The target is the glutathione S-transferase C-terminal domain-containing protein of Zophobas morio.

Target sequence: MVWRKWIDENIMKLLSPNIYRTPREAFQAFEYINSISNFSSAQKIINKVFGAAVMYLVAKRNKKKHELGDERQSLYDAVDHWLAKAVGNKKFAGGDVPSVADIDMYGVMKALSMMKCTWTDVDKNTSVKDWFRRMEDKIGGSSRVI

Starting minibinder sequence: MDVPDSYHELANPHAMFIIQAYYDHRNDDDMDADILEGLRFILRIFKDPIDRSGNPEYDDLRRLLDEVLDDIDRRLRRRRRR

In silico complex, binder last:
Amino acid sequence: MVWRKWIDENIMKLLSPNIYRTPREAFQAFEYINSISNFSSAQKIINKVFGAAVMYLVAKRNKKKHELGDERQSLYDAVDHWLAKAVGNKKFAGGDVPSVADIDMYGVMKALSMMKCTWTDVDKNTSVKDWFRRMEDKIGGSSRVI
Amino acid sequence: MDVPDSYHELANPHAMFIIQAYYDHRNDDDMDADILEGLRFILRIFKDPIDRSGNPEYDDLRRLLDEVLDDIDRRLRRRRRR
């Protein structure tokens, strides 16, 4: 089973089209970084407005490049496919302990969880919450994101 | 301390999303110079706190950011930017 390759081919391409999907979502992504930074008020505004505009445009190009129809529904379907086929009725895709693919998927989902607009929708519209909590309990902390 | 030790780890996920978005276009000639300059600006925003921290935990991310920024600079130079 080559779930690591599946994640690369099916999840990674969906990230930027979803995180920066609308101007509101793009603003929120940059508001997070500003909230944990020691920038001046003027610099925070510039970062948010300019960064959000650039990434919104990049996200639209990536959506077109990957021929995504409904990019949000595609993300839900991909996450639920992972849960149904890789994890199934097990605790992890690796069974009772996380596999390397579980660690990769967790790194991606942990990073996505920092993007509140997108994560709220994923948490509500997929079955990811229980598997994600199990991963948090098992290996939560300073995991590196790829 | 005003910036927690985990700040740079929290910044890593967002930087990686931007880097991934850039790499989707690495071999694609349709990304215009204005977007490339915008990506360079954004990535420097993320790189600045990492460079100031000096934390060796971020050496791999710092090298990746340097590589991406160098690649963007090379593509902008090929277009005779300015």
């Amino acid at each position: 089973m080559v779930w690591r390759k599946w994640i690369d081919e099916n999840i990674m391409k969906l990230l930027s089209p979803n995180i920066y999907r609308t101007p509101r979502e793009a603003f929120q992504a940059f508001e997070y970084i500003n909230s944990i930074s020691n920038f001046s008020s003027a610099q925070k505004i510039i970062n948010k407005v300019f960064g959000a505009a650039v990434m919104y445009l990049v996200a639209k190009r990536n959506k077109k490049k990957h021929e995504l129809g409904d990019e949000r529904q595609s993300l839900y379907d991909a996450v639920d496919h992972w849960l149904a086929k890789a994890v199934g009725n097990k605790k992890f895709a690796g069974g009772d302990v996380p596999s390397v693919a579980d660690i990769d998927m967790y790194g991606v989902m942990k990073a996505l969880s920092m993007m509140k607009c997108t994560w709220t929708d994923v948490d509500k519209n997929t079955s990811v919450k229980d598997w994600f909590r199990r991963m948090e309990d098992k290996i939560g902390g300073s995991s590196r994101v790829i | 301390m005003d910036v927690p030790d985990s700040y740079h780890e929290l910044a890593n996920p967002h930087a990686m999303f931007i880097i991934q978005a850039y790499y989707d276009h690495r071999n694609d000639d349709d990304m215009d110079a204005d977007i490339l300059e915008g990506l360079r600006f954004i990535l420097r925003i993320f790189k600045d706190p990492i460079d100031r921290s000096g934390n060796p935990e971020y050496d791999d991310l710092r090298r990746l950011l340097d590589e991406v920024l160098d690649d963007i600079d090379r593509r902008l130079r090929r277009r005779r930017r300015r």

Every structure and effect described here comes from a computed prediction of the interface, not from measurement.

After the changes M1P and I42L, does the binder bind the target more or less avidly?

Result: Apparently neither; predicted binding looks unchanged, so the starting design remains the baseline. Binder position 1 makes no steady contact either way. The pose shifts, but L42 keeps isoleucine's hydrophobic contacts with target F30, G51 and M55, losing V54.

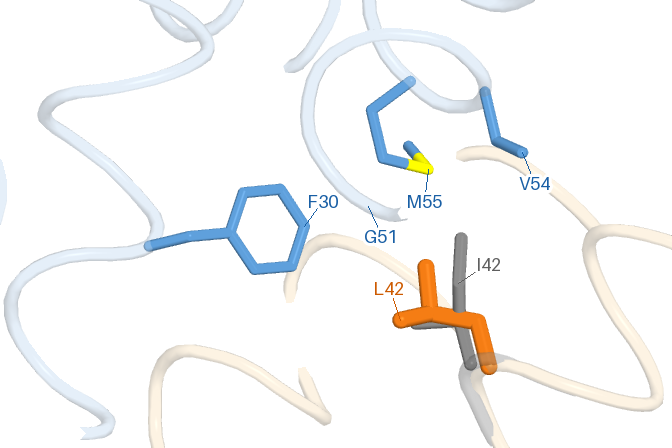
I42L is shown with target F30, G51, V54 and M55, the old side chain in gray, the new in orange and the target residues in blue. These views use one predicted model apiece and draw its polar contacts as dashes; the text counts only contacts that most of the models share.

Is the L10F variant better, worse or the same as the baseline?

Result: About the same in the prediction, and the baseline stays. This binder loop position keeps target M114 but loses Y32, so the larger ring finds no new partner.

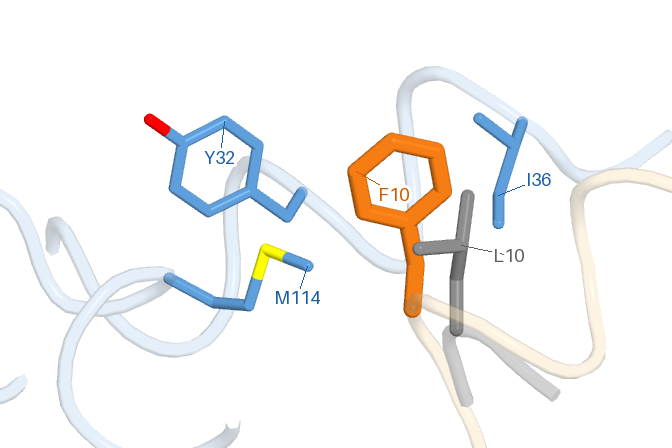
L10F is shown with target Y32, I36 and M114.

Would the variant with D30S and L39Q bind better or worse than the baseline?

Result: Far worse, as modelled. Binder D30 had made a backbone hydrogen bond to target R61, and L39 had rested against target V58. A polar glutamine may suit that hydrophobic spot poorly, but the variant cannot be placed reliably and neither change is tested alone.

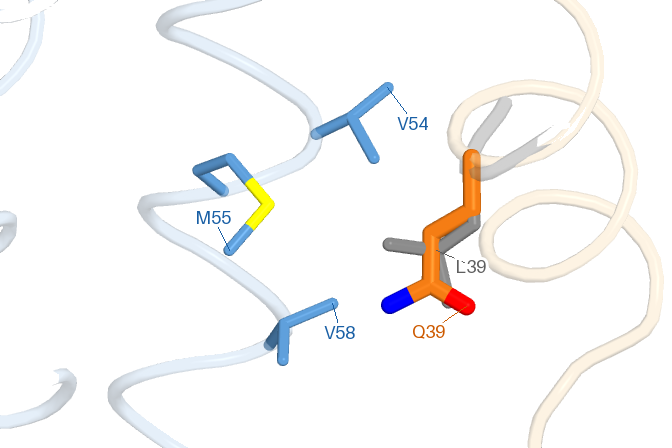
L39Q is overlaid on the earlier pose beside target V54, M55 and V58.

After D2H, P4R and H14N, does the binder bind more or less avidly?

Result: More avidly, the prediction suggests, making this the baseline. In the first helix, binder R4 forms salt bridges with target D8 and D104 and lies against I7 and M12, where proline had no steady contact. These gains may outweigh its closeness to the target's own positive R4. In the shifted pose, binder N14 keeps histidine's hydrogen bonds to target Y20 and the A29 backbone, while binder H2 stays unengaged.

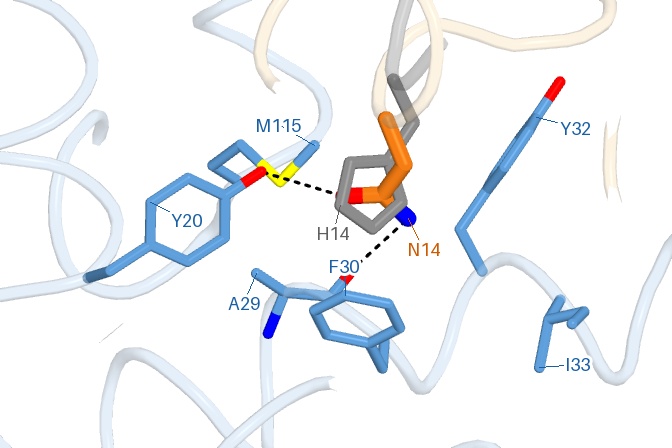
H14N is shown with target Y20, A29, F30 and M115.

Is the variant with Y7F and L39M better, worse or the same?

Result: Better by prediction, and both changes carry forward. Binder Y7 had no lasting contact in the baseline, whereas F7 settles against target M12, L15, G107, V108 and A111. Dropping the hydroxyl plausibly suits this nonpolar patch, although binder M39, which keeps target V58, may also contribute.

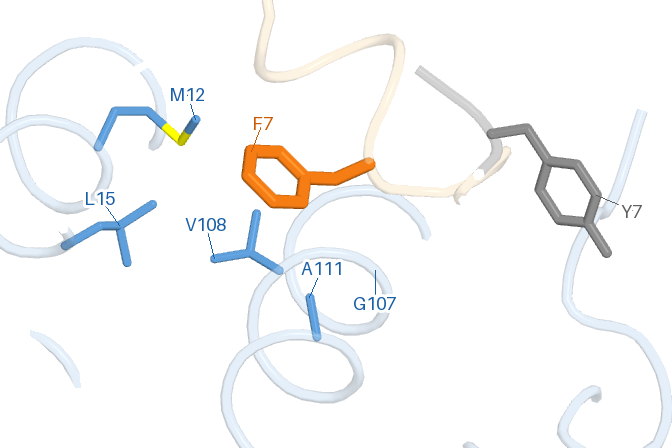
Y7F is shown with target M12, L15, G107, V108 and A111, the old binder overlaid on the new pose.

Would the variant with H8L, L10A and I35L bind better or worse?

Result: Better than the baseline, as computed, and it takes over. Binder position 8 moves from target I103 to Y106 and G107, and binder L35 meets target L57 and R61 where isoleucine only grazed the surface. This packing may more than repay binder position 10's lost contact with target A111.

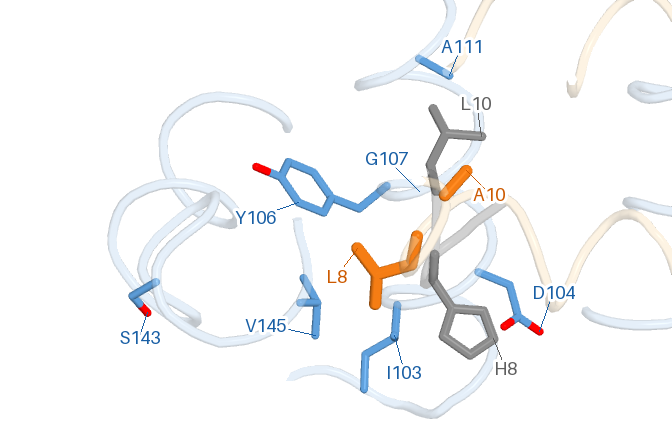
H8L and L10A are shown with target I103, Y106, G107 and A111.

After P13Q and D29E, does the binder bind more or less avidly?

Result: Less avidly, the model suggests. Binder P13, early in the second helix, sits against target A111 and M114, whereas Q13 meets target M12 in a different pose. Binder position 29 has no steady partner either way, so losing the compact proline is the likelier cause.

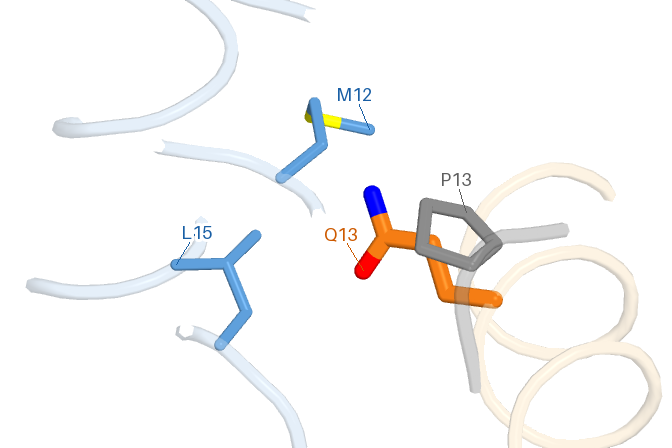
P13Q is shown with target M12 and L15, the old binder overlaid on the new pose.

Is the variant with A11P and H25S better, worse or the same?

Result: Predicted to be better, it becomes the baseline. Binder P11 gains backbone hydrogen bonding with target V145 and I146 and leans on I146, perhaps because proline stiffens the loop beside the target's tail. Meanwhile, binder S25 gives up histidine's hydrogen bond to target N62.

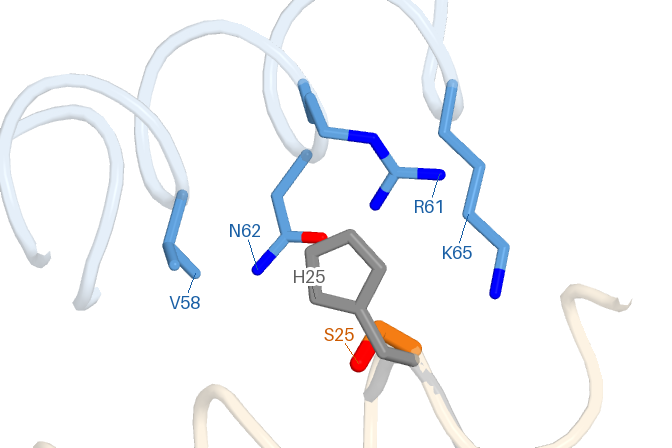
H25S is shown with target V58, R61, N62 and K65.

Would the variant with F7Y and Y58H bind better or worse?

Result: Worse than the baseline, by prediction. Binder position 7 leaves target G107, V108 and A111, while binder positions 58 and 11 both lose target I146. The cost of burying a hydroxyl would fit the earlier Y7F result, but Y58H may share the blame.

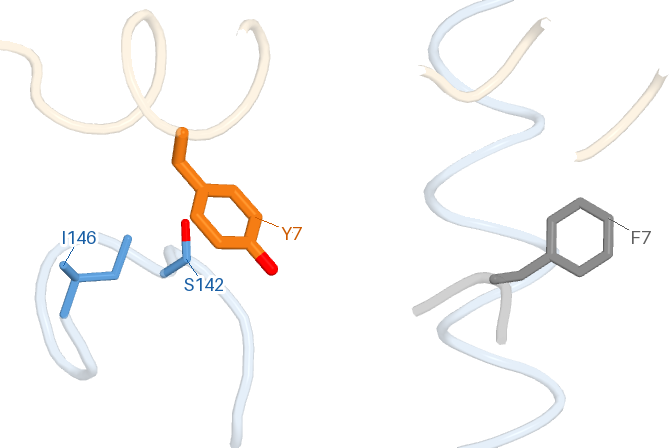
F7Y is shown with target S142 and I146, the old binder overlaid on the new pose.

After D30E, does the binder bind more or less avidly?

Result: Apparently neither; computed binding looks unchanged, and D30 stays. The longer glutamate loses the salt bridge to target R61, and binder D28 loses its bridge to target K65. These loop charge pairs therefore seem to contribute little.

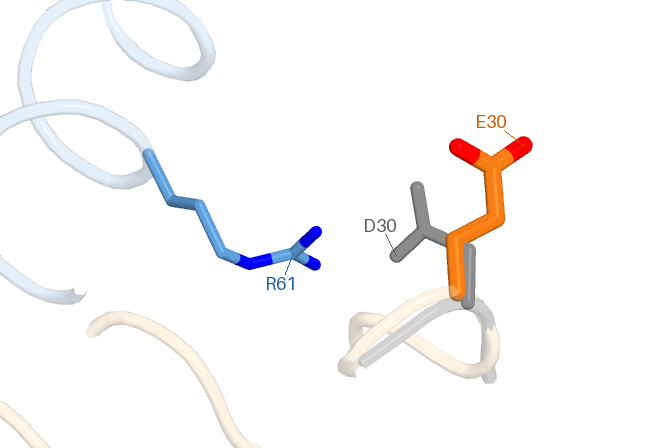
D30E is shown with target R61.

Is the F7V variant better, worse or the same?

Result: Worse, as modelled. Valine loses the ring's contacts with target G107, V108 and A111. This lone change shows that binder F7 matters, and suggests that a side chain here needs reach as well as hydrophobicity.

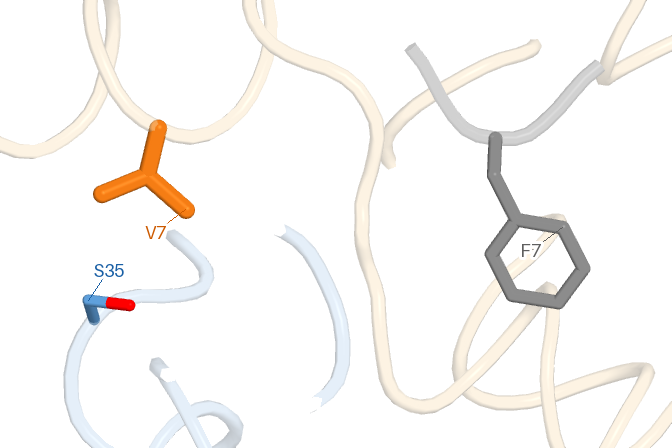
F7V is shown with target S35, the old binder overlaid on the new pose.

Would the variant with N12Q, D24L and D30Y bind better or worse?

Result: Far worse in the prediction. Binder Q12 loses the hydrogen bond to the target I146 backbone, and binder Y30 loses the salt bridge to target R61, though binder L24 still touches target N62 and H66. The pose shifts and binder R4, F7 and P11 also lose contacts, so no single cause stands out.

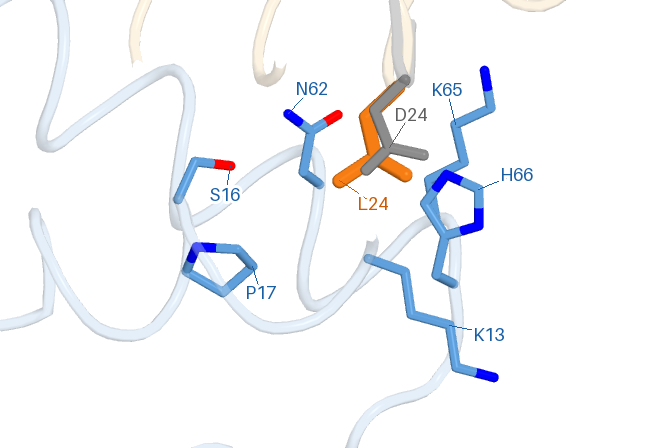
D24L is shown with target K13, N62, K65 and H66.

After D32P, does the binder bind more or less avidly?

Result: More avidly, the prediction suggests, and this is the new baseline. Binder D32 had no steady partner, whereas P32 rests against target R61. Proline may offer arginine a packing surface while steadying the loop before the binder's third helix.

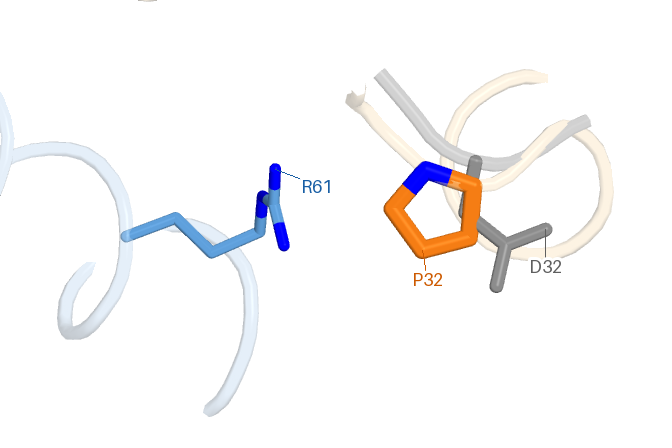
D32P is shown with target R61.

Is the variant with N12D, M31L and P49A better, worse or the same?

Result: Worse, as computed. Binder L31 and A49 retain their respective contacts with target R61 and I36, but binder D12 loses the hydrogen bond to the target I146 backbone. Aspartate lacks asparagine's hydrogen-donating amide, which may explain the decline.

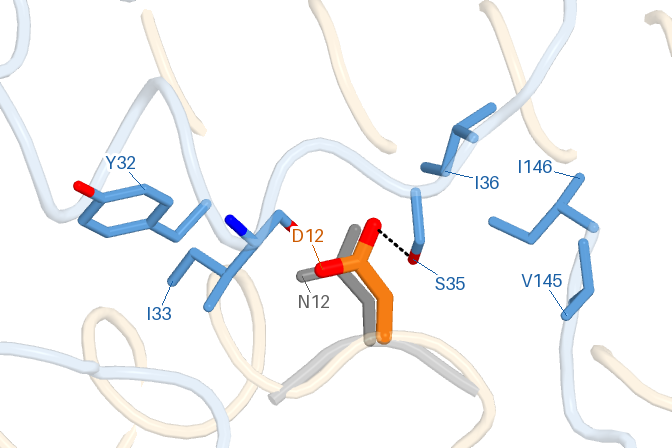
N12D is shown with target I36, V145 and I146.

Would the variant with P11M, D24Y and M39T bind better or worse?

Result: Worse than the baseline, by prediction. Binder M11 lets go of the target's tail, and the short, polar T39 only brushes target V54, M55 and V58. Binder Y24 newly reaches target D8, M12 and K13, apparently without making up the difference.

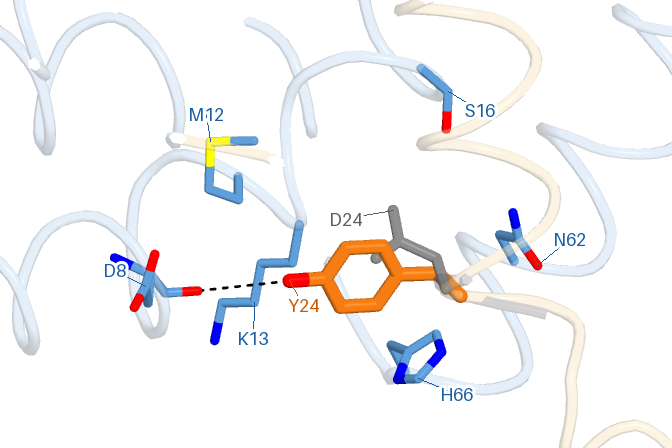
D24Y is shown with target D8, M12, K13 and H66.

After P32A and R52S, does the binder bind more or less avidly?

Result: Less avidly, the model suggests. Binder A32 loses proline's contact with target R61, and binder D30 loses its backbone hydrogen bond to that arginine. Binder R52 had only skimmed target I36 and N38, making P32A the likelier cause.

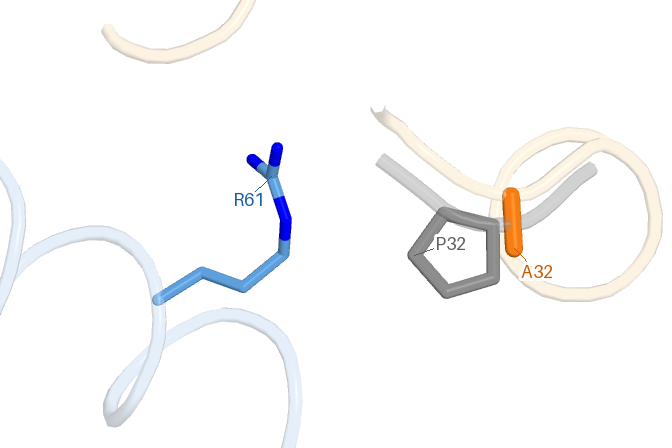
P32A is shown with target R61.

Is the variant with D5R, A10E and M39V better, worse or the same?

Result: Worse in the prediction. D5R replaces a salt bridge to target R4 with neighboring positive charges, and the shorter binder V39 loses firm packing against target M55 and V58. Either could hurt, while binder position 10 still only grazes target R144.

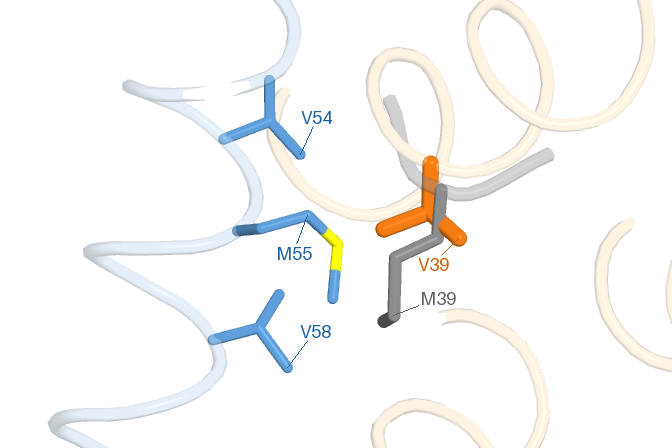
M39V is shown with target V54, M55 and V58.

The best design overall carries D2H, P4R, Y7F, H8L, L10A, A11P, H14N, H25S, D32P, I35L and L39M. It is predicted to bind far better than the starting design, with a confidently modelled interface.

Final sequence: MHVRDSFLEAPNPNAMFIIQAYYDSRNDDDMPADLLEGMRFILRIFKDPIDRSGNPEYDDLRRLLDEVLDDIDRRLRRRRRR

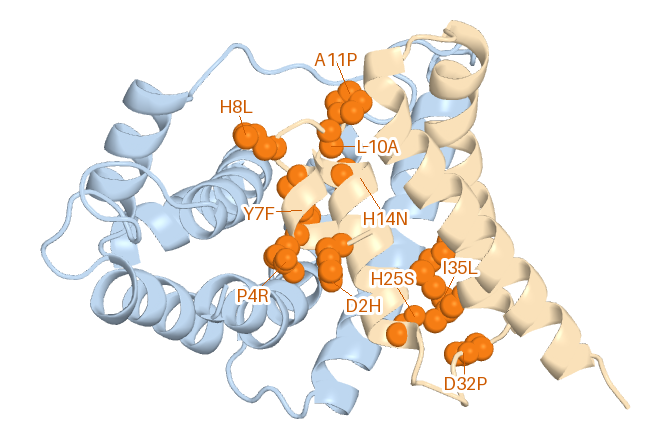
The final complex is shown with the target in pale blue, the binder in pale orange and the changed side chains as orange spheres.

Against this target, the predictions favor hydrophobic packing across several helices. Binder position 7 prefers phenylalanine against target G107, V108 and A111, with L8 and the compact P13 nearby. Position 39 appears to want a long nonpolar side chain against target M55 and V58. Binder F17, I18, F41, I45 and F46 also supply hydrophobic contacts, though none is varied.

Around that core, the favored designs pair binder R4 with target D8 and D104, and binder D5 with target R4. They hold the target's tail with binder P11, N12 and Y58, hydrogen-bond to target Y20 and A29 through binder N14, and set binder P32 against target R61.

The predictions argue against valine at binder position 7. With less certainty, because the changes come in groups, they also disfavor tyrosine at 7, short or polar side chains at 39, a positive charge at 5, and replacing N12 or the prolines at 11, 13 and 32.